Side-chain replacements in an antibody Fv directed at a DUF6894 protein

The site on this DUF6894 domain-containing protein from Sphingomonadales poses a mixed chemical problem. Nonpolar side chains lie between a helix and a strand, bordered by carboxylates and exposed backbone, so a binder must cover a greasy surface while compensating the polar groups it strips of water. All structures and binding outcomes described here are computed, not measured.

Target sequence: MARYNIELRTESRVSETLQVEKADLTELRIEVARFVGDLLKDHANQIWIDEDWRVDVTDQTGLILYVMQITATNSAATAPLRR

Starting Fv: VH: QVQLQQSGAELVKPGASVKLSCTPSGFSISRHDMQWVKQRPEQGLEWIGRIYTYFGEIKYDPKFQGKATITADTSSNTAYLQLSSLTSEDTAVYYCASHDIFVPGGTPLEYWGQGTTVTVSS VL: DIEMTQSPSSLGVSVGEKVTMSCKSSQNLYDSKRKKNLLAWYQQKPGQSPKLLIYWASTRESGVPDRFTGTGSGTDFTLTISSVKAEDLAVYYCQQSYTDPYTFGAGTKLELK

Modelled complex:
């Protein structure tokens, strides 16, 4: 078992750092993907306002192990709809 | 709209244990940082601890380690606070409260339950 | 643990008065990653649950009247009520969320003179 940190960043915010203990980094990566999917589901409007989400998974030394990014962008055709 | 529904009042004897529940409506507990706060009669607020159920992270104020056990059941969408070895010092109102984990960290408790009164009597 | 000190412990006021209360932390609450002071103010009326008024030291929660103003940074914070109404009579608590345990101040009770 080892400890890892999970942090969500957006253009305007950084979430609280979550600590997790896991033996299997492959399992952790899948759990992080599910976590991000649930956040996107619950905050679907926010990806269009705060358009770049980044989740970092680091070890105890701060070494980045996994990065997950989600980006949504209005084209020039819909830029005036942005709020 | 969003509500945190807590279990009813408890009258218990010293030395017993009690398990309090908190069931939100309008969101999943897996997407909130679920926290517990104690308030003794005519006293201030004391932070007990928190659970983030998605990754199983639990934190306690050291004063409550051994006294309080925080758990959750995502299938029933319910968070729990168990208090053990009850004494008169445990007579208080216990609140559950929550903060959406997507809101930037350090954001305070925007949702509060109605509180559960625990009375420890001999 | 971060110690939170509120003053005064109680305050007698008349309706319409300006009221100021203090909250001081034993440590700096400014988080450079979030660029915010991680300090909140709560109102608790008799027989009710606490209600969030202000977060990040100065941001009003939705639905909170603009007569409530939070100011301050670092270790020194202030809640101001510009013109007290009878419905504002309550105990006011500050809380830090910089690091666990997320400690509260002892509260400032606002009473009628």
């Amino acid at each position: 078992m080892a400890r890892y940190n999970i942090e969500l960043r957006t253009e305007s915010r950084v979430s609280e750092t979550l600590q997790v203990e896991k033996a299997d980094l492959t399992e952790l990566r899948i759990e992080v993907a599910r976590f991000v999917g649930d956040l996107l589901k619950d905050h679907a409007n926010q990806i269009w306002i705060d358009e770049d989400w980044r989740v970092d998974v680091t070890d105890q030394t701060g070494l980045i192990l996994y990065v997950m990014q989600i980006t949504a962008t209005n084209s020039a055709a819909t830029a005036p709809l942005r709020r | 709209q969003v509500q945190l529904q807590q279990s009813g009042a408890e009258l218990v004897k010293p030395g017993a244990s009690v398990k309090l529940s908190c069931t939100p409506s309008g969101f999943s507990i897996s997407r909130h940082d679920m926290q517990w706060v104690k308030q003794r009669p005519e006293q201030g607020l004391e932070w007990i601890g928190r659970i983030y159920t998605y990754f199983g992270e639990i934190k306690y104020d050291p004063k409550f380690q051994g006294k309080a056990t925080i758990t959750a059941d995502t299938s029933s969408n319910t968070a729990y606070l168990q208090l053990s070895s009850l004494t008169s010092e445990d007579t208080a109102v216990y609140y559950c409260a929550s903060h959406d984990i997507f809101v930037p960290g350090g954001t305070p408790l925007e949702y509060w339950g109605q509180g559960t009164t625990v009375t420890v009597s001999s | 643990d971060i110690e939170m000190t509120q003053s005064p412990s109680s305050l007698g006021v008349s309706v319409g008065e300006k009221v100021t209360m203090s909250c001081k932390s034993s440590q700096n609450l400014y988080d450079s990653k979030r660029k915010k002071n991680l300090l909140a103010w709560y109102q608790q009326k008799p027989g009710q649950s606490p209600k969030l008024l202000i977060y990040w030291a100065s941001t009003r929660e939705s639905g909170v009247p603009d007569r409530f103003t939070g100011t301050g940074s670092g270790t020194d914070f202030t809640l101001t009520i510009s013109s007290v109404k009878a419905e504002d009579l309550a105990v006011y608590y500050c809380q830090q969320s910089y690091t666990d345990p997320y400690t509260f101040g002892a509260g400032t009770k606002l009473e009628l003179k």

Numbering is sequential along each chain and follows no antibody scheme. Binder residues are marked heavy or light, and unmarked residues belong to the target. Each design is built from and compared with the reference, the best design so far, which is initially the starting Fv.

(1) With heavy Arg50Thr, Tyr54Asn and Glu57His installed, the Fv is predicted to be an inferior binder. In the reference, these CDR-H2 positions respectively supply a salt bridge to Glu16, packing and hydrogen bonds along the helix, and a hydrogen bond to the Gln19 backbone. The variant cannot be placed reliably, so its contacts are unknown.

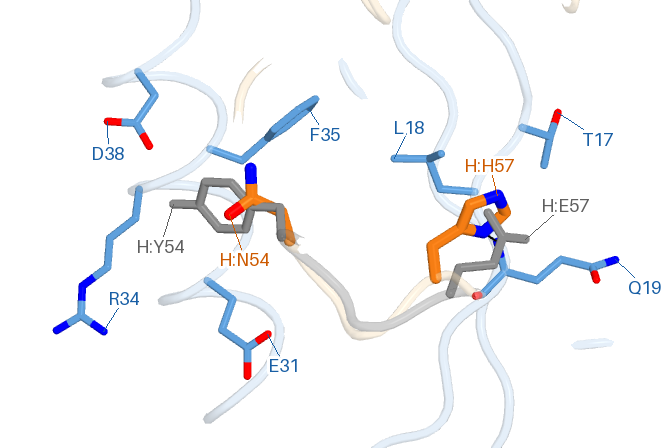
Heavy Glu57His and Tyr54Asn near Gln19, Phe35 and Asp38, with old side chains gray, new ones orange and target residues blue. In every panel, a dashed line is a polar contact in that particular model; a bond that most other predictions lack is treated as absent in the text.

(2) Against the reference, heavy Tyr52Arg with Tyr54Glu likely ties on predicted binding. Heavy Arg52 still rests on Leu18 and hydrogen-bonds to the Thr17 backbone, but its new salt bridge to Glu16 comes as heavy Arg50 loses its own. Heavy Glu54 gives up the tyrosine's hydrogen bonds and brings negative charge close to Asp38. Gains and losses may cancel, and the reference stands.

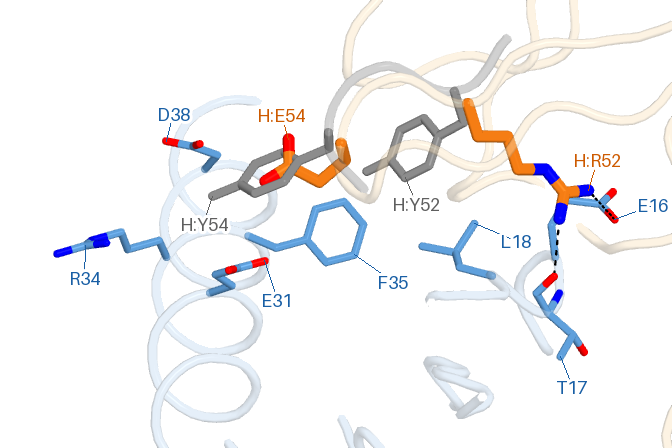
Heavy Tyr52Arg and Tyr54Glu with Glu16, Leu18, Phe35 and Asp38.

(3) Heavy Glu57Asp with His99Tyr seems to help modelled binding. The shorter acid leaves Gln19 for Leu18, while the tyrosine in CDR-H3 lies against Glu16, where the histidine had no lasting contact. The Fv shifts, bringing heavy Phe102 onto Leu18 and breaking the salt bridge from heavy Arg50. Added packing along the strand may explain the gain, although neither replacement is isolated. This design becomes the reference.

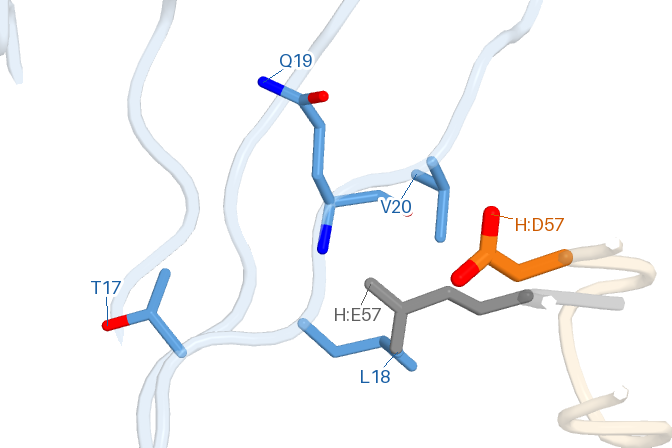
Heavy Glu57Asp beside Leu18 and Gln19.

(4) For heavy Tyr54Trp, Phe102Leu and Gly106Asn, computed binding is lower. The tryptophan keeps the helix packing without the tyrosine's hydrogen bonds. As the pose moves, the leucine retains Leu8 but trades partners including Leu18 and Phe35 for Leu39, His43 and Trp53. The asparagine only grazes Val14 and Ser15. The loss cannot be assigned to one replacement.

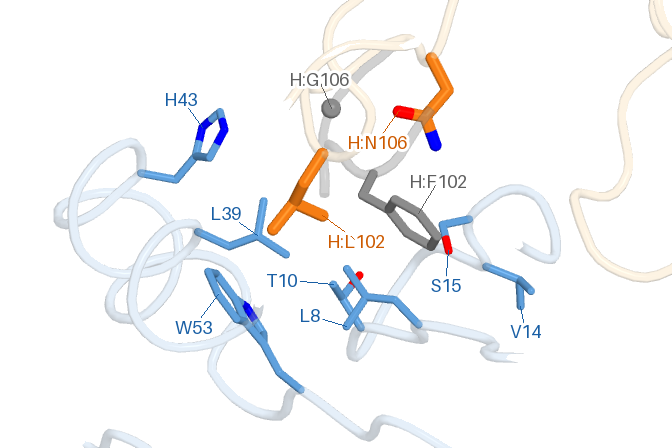
Heavy Phe102Leu and Gly106Asn with Leu8, Val14, Leu39 and Trp53.

(5) Predicted binding strength for the heavy Phe102Leu, Val103Gly variant seems lower than for the reference. The leucine again lacks the ring's contacts with Leu18 and Phe35, settling on Leu8, Leu39 and His43. The glycine replaces a marginally engaged valine and bonds through its backbone to Ser15. The Fv shifts, and heavy Ile101 leaves Glu16, so a smaller CDR-H3 tip may cost packing in this setting.

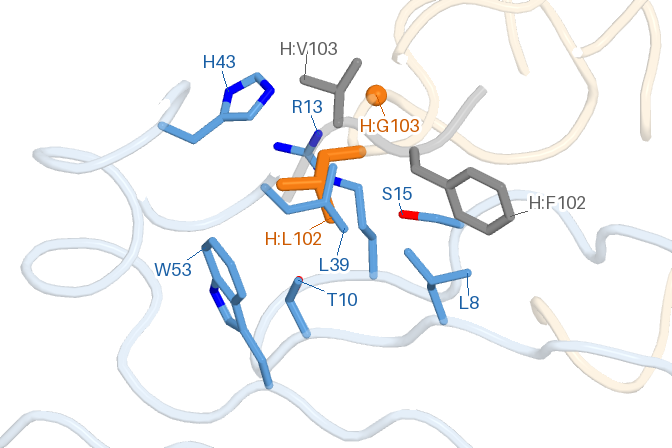
Heavy Phe102Leu and Val103Gly with Leu8, Ser15, Leu39 and His43.

(6) In the light Lys33Phe, Arg34Tyr mutant, predicted binding is greatly diminished. The original CDR-L1 residues form salt bridges with Glu7 and Glu16, respectively, which neutral rings cannot reproduce. Lost charge pairing is a plausible cause, but no dependable bound structure emerges to confirm it.

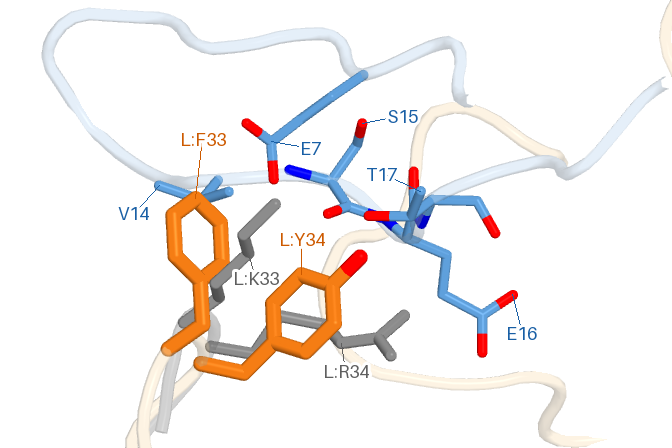
Light Lys33Phe and Arg34Tyr, laid onto the reference pose, near Glu7 and Glu16.

(7) With heavy Tyr52Phe, Tyr54Phe and Pro108Asp installed, the Fv is expected to be an inferior binder. Heavy Phe52 preserves the contacts with Leu18 and Phe35. Heavy Phe54, however, loses the hydrogen bonds to the helix and the packing on Asp38, and heavy Asp108 gives up the proline's contact with Arg13. Either loss could matter, as could the accompanying move of heavy Phe102 away from Leu18 and Phe35.

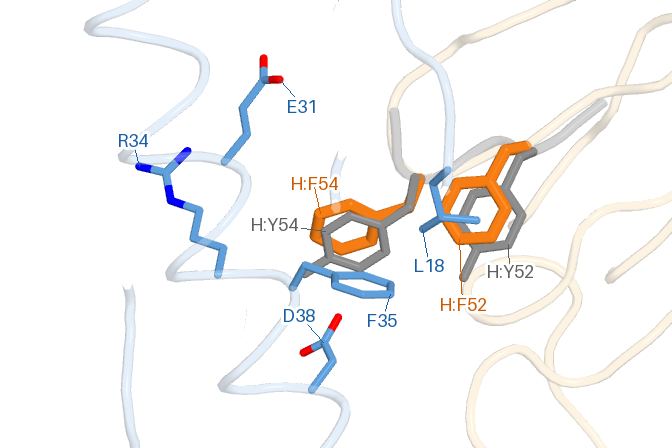
Heavy Tyr52Phe and Tyr54Phe with Leu18, Phe35 and Asp38.

(8) Against the reference, heavy Arg31Asn with Tyr54Gly likely loses on modelled binding. In CDR-H1, the asparagine hydrogen-bonds to Asp42 and the Asp38 backbone, but lacks the arginine's salt bridge to Asp42. The glycine removes the ring that covered Arg34, Phe35 and Asp38, and scarcely reaches Glu31. Together they probably loosen the hold on the helix.

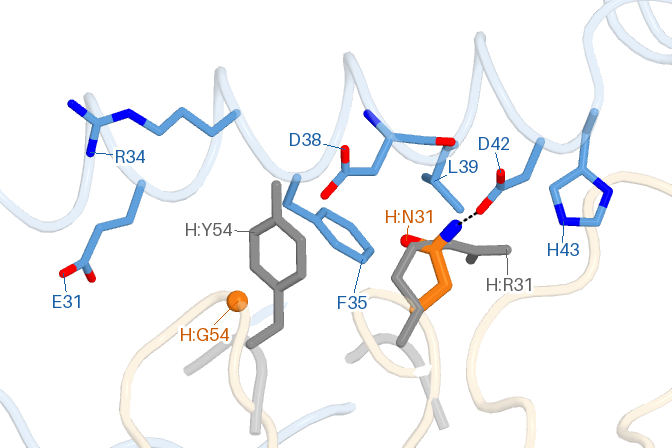
Heavy Arg31Asn and Tyr54Gly facing Phe35, Asp38 and Asp42.

(9) Combining heavy Phe55Trp and Asp57Trp with light Arg34Lys seems to hurt predicted binding severely. In the reference, heavy Phe55 nestles among Ile6, Leu18, Val20, Val32 and Phe35, heavy Asp57 adjoins Leu18, and light Arg34 pairs with Glu16. Two bulky indoles may overcrowd the region around Leu18, though the variant's placement is too uncertain to tell.

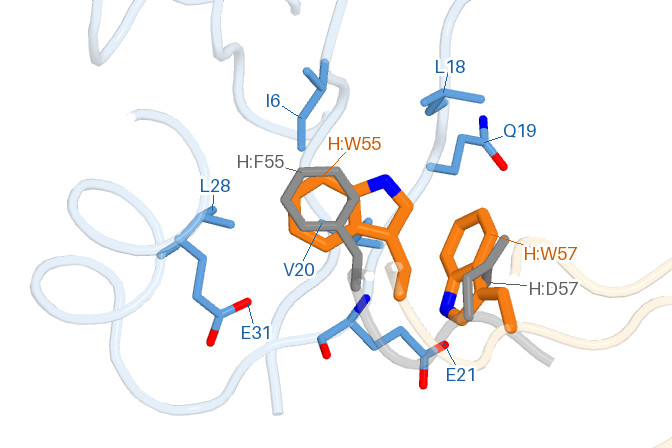
Heavy Phe55Trp and Asp57Trp near Ile6, Leu18 and Val20.

(10) For heavy Tyr54Leu with Gly105Tyr, computed binding is much lower. Leucine offers the helix neither a flat ring nor a hydroxyl. The glycine lies at the fringe of Thr10, Arg13 and Gln46, where a tyrosine might clash or alter the loop's shape. Without a trustworthy pose, both explanations remain conjecture.

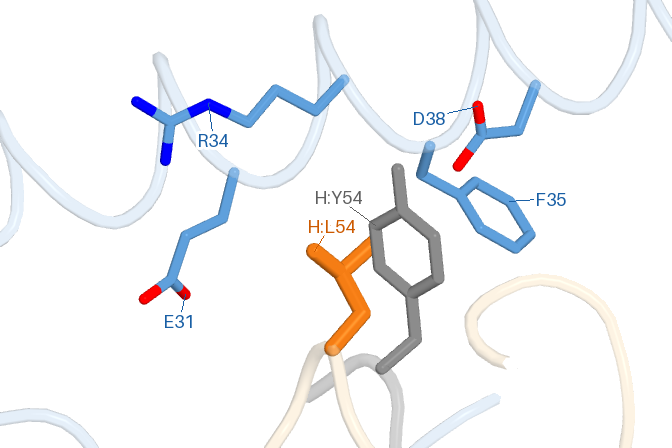
Heavy Tyr54Leu near Arg34, Phe35 and Asp38.

(11) Predicted binding strength for the heavy Tyr54Leu, Phe55Leu variant seems far lower than for the reference. The two original rings span the helix face and the nonpolar patch around Ile6, Leu18 and Val20. No reliable complex is obtained, but the result suggests that hydrophobicity alone cannot substitute for their size and shape.

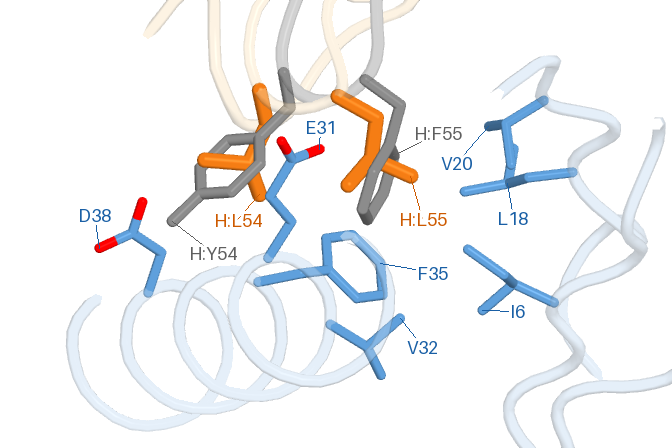
Heavy Tyr54Leu and Phe55Leu near Ile6, Val20, Phe35 and Asp38.

(12) In the heavy Asp57Glu, Ile101His, Gly105Tyr mutant, modelled binding is sharply diminished. The glutamate restores a starting residue, while the histidine puts a polar ring where isoleucine packed on Glu16 and Leu18. The new contacts cannot be established. Heavy Gly105Tyr, shared with design 10, is a suspect, although it is isolated in neither.

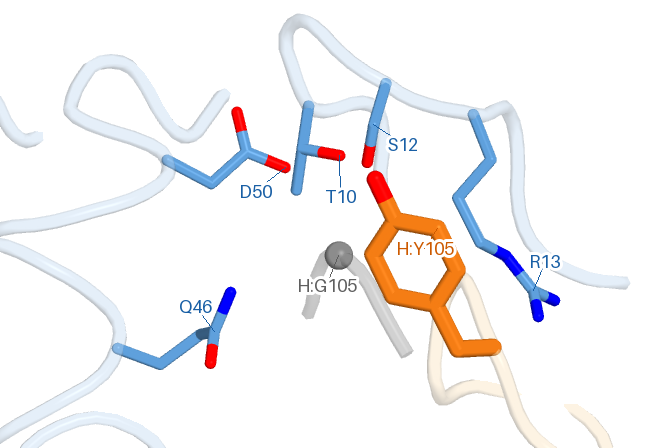
Heavy Gly105Tyr, laid onto the reference pose, near Thr10, Arg13 and Gln46.

(13) With heavy Asp33Phe and Tyr54Trp installed, the Fv is predicted to be a superior binder. In CDR-H1, an unengaged acid gives way to a ring that lies on Glu16 and Leu18. The tryptophan covers Arg34, Phe35 and Asp38 without the former hydrogen bonds. The pose adjusts, restoring the salt bridge between heavy Arg50 and Glu16. Since the tryptophan also appears in the unfavorable design 4, the phenylalanine may be important, but the backgrounds differ. Both replacements enter the reference.

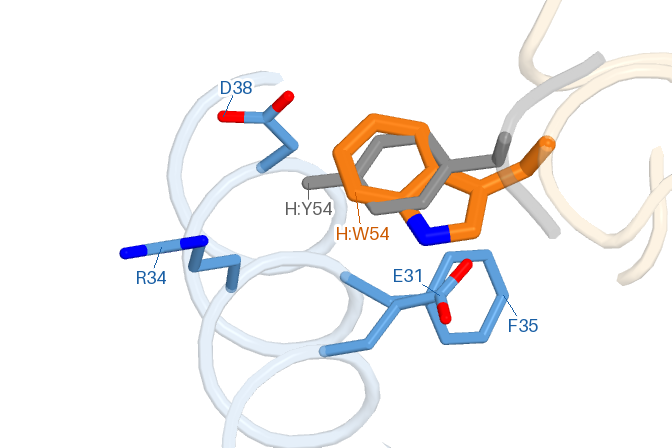
Heavy Tyr54Trp with Arg34, Phe35 and Asp38.

(14) Against this reference, heavy Trp54Arg with light Lys33Tyr and Arg34Lys likely loses on computed binding. The arginine gains a salt bridge to Asp38 but covers less of the helix. Light Tyr33 exchanges the salt bridge with Glu7 for a hydrogen bond to Arg9, and light Lys34 loses the hydrogen bonds to the Val14 and Ser15 backbone. The new ion pair apparently does not offset these losses.

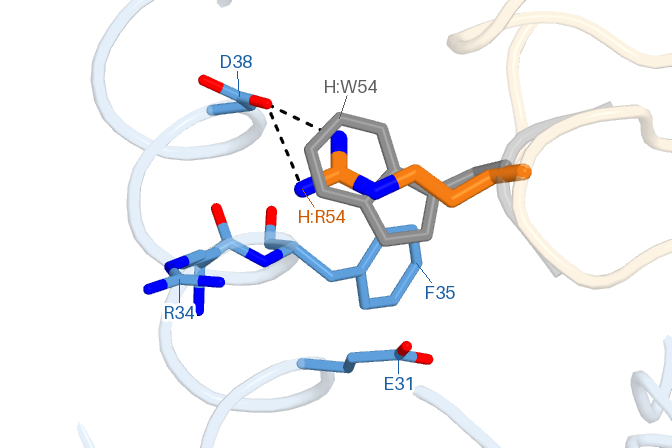
Heavy Trp54Arg with Arg34, Phe35 and Asp38.

(15) Combining heavy Tyr52Val, Asp57Glu and Ile101Phe with light Tyr102Ala seems to hurt modelled binding. Heavy Phe101 adds contacts with Leu18 and Leu39, but heavy Val52 no longer reaches Phe35 and heavy Glu57 lacks the bond to the Gln19 backbone. Glu16 gains other partners while losing light Tyr102 and heavy Arg50. These scattered losses may outweigh the added packing.

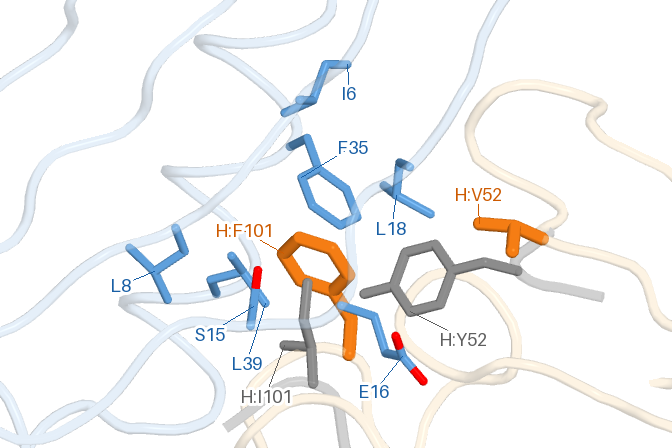
Heavy Ile101Phe and Tyr52Val with Leu18, Phe35 and Leu39.

(16) For heavy Tyr52Phe, Phe102Leu and Val103Gly, predicted binding is higher. Local contacts change little: heavy Phe52 keeps Leu18 and Phe35, heavy Leu102 keeps Leu8, His43 and Trp53 while releasing Gln46 and Arg13, and heavy Gly103 remains peripheral. Elsewhere, heavy Lys59 pairs with Glu16 and heavy Arg31 reaches Phe35. The contacts do not clearly explain the gain. These replacements all occur in unfavorable designs (5 and 7), which suggests that their effect depends on the surrounding sequence. All are carried forward.

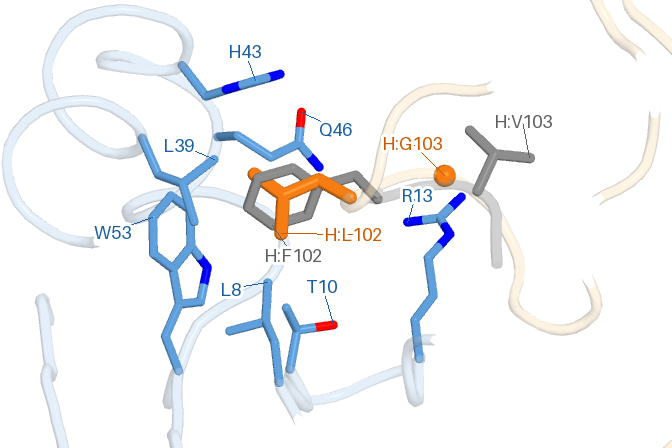
Heavy Phe102Leu and Val103Gly with Leu8, Arg13, His43 and Trp53.

(17) Computed binding strength for the heavy Gly106Asn, light Asp100Tyr variant seems level with the reference. Neither original residue engages the target consistently. The asparagine merely skims Val14 through Glu16, and the CDR-L3 tyrosine hydrogen-bonds to Glu16 as heavy Lys59 moves from that residue to Gln19. This may be an even exchange, and the reference is unchanged.

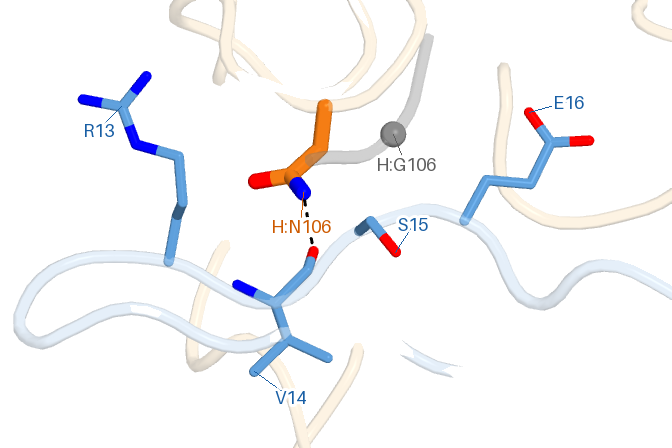
Heavy Gly106Asn near Arg13, Val14, Ser15 and Glu16.

(18) In the mutant combining heavy Ser28Asp, Ile29Val and Gly106Asn with light Asp100Tyr, predicted binding is enhanced. Light Tyr100 again bonds to Glu16, heavy Asn106 now hydrogen-bonds to the Val14 backbone, and heavy Ile101 and Leu102 both reach Leu39. Only the CDR-H1 pair distinguishes this design from design 17, yet neither position has a stable target contact before or after. Its effect is presumably indirect, perhaps through loop conformation. All four replacements are kept.

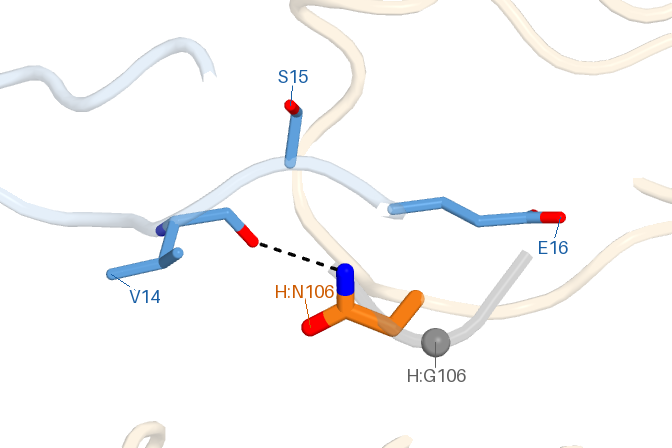
Heavy Gly106Asn beside Val14, Ser15 and Glu16.

Design 18 is the best overall, with a confidently modelled interface and predicted binding far better than that of the starting Fv. It accumulates the replacements of designs 3, 13, 16 and 18.

Final Fv: VH: QVQLQQSGAELVKPGASVKLSCTPSGFDVSRHFMQWVKQRPEQGLEWIGRIFTWFGDIKYDPKFQGKATITADTSSNTAYLQLSSLTSEDTAVYYCASYDILGPGNTPLEYWGQGTTVTVSS VL: DIEMTQSPSSLGVSVGEKVTMSCKSSQNLYDSKRKKNLLAWYQQKPGQSPKLLIYWASTRESGVPDRFTGTGSGTDFTLTISSVKAEDLAVYYCQQSYTYPYTFGAGTKLELK

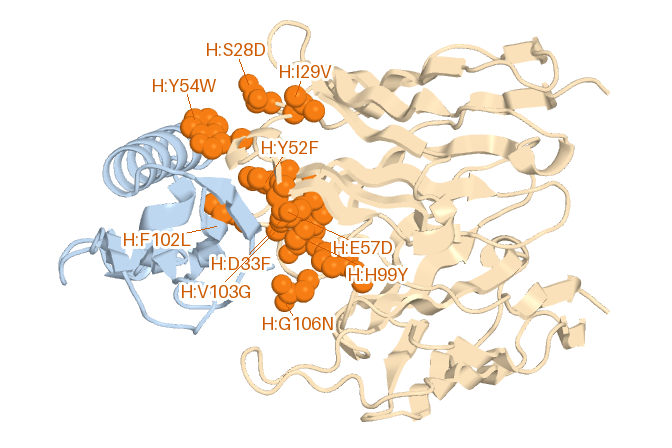
The final complex, with the target pale blue, the binder pale orange and side chains that differ from the start as orange spheres.

The predictions favor an aromatic cover over Leu18, Phe35 and their neighbors, supplied by heavy Phe33, Phe52, Trp54 and Phe55. Heavy position 54 does best with tyrosine or tryptophan, although glutamate is tolerated alongside heavy Arg52. Beside this cluster, aliphatic heavy Ile101 and Leu102 suit Leu8 and Leu39, with the leucine favored only in the later background.

At the rim, they favor cations opposite the target's acids: heavy Arg31 for Asp38 and Asp42, heavy Arg50 for Glu16, and light Lys33 for Glu7. Light Tyr100 and Tyr102 offer hydrogen bonds to Glu16, while light Arg34 and heavy Asp57 and Asn106 engage the target backbone.

Designs that strip the light-chain cations, shrink the CDR-H2 rings to small or aliphatic side chains, put tryptophan at both heavy 55 and 57, or place tyrosine at heavy 105 are disfavored. Because every design changes several residues, these predicted preferences apply more securely to combinations than to single positions.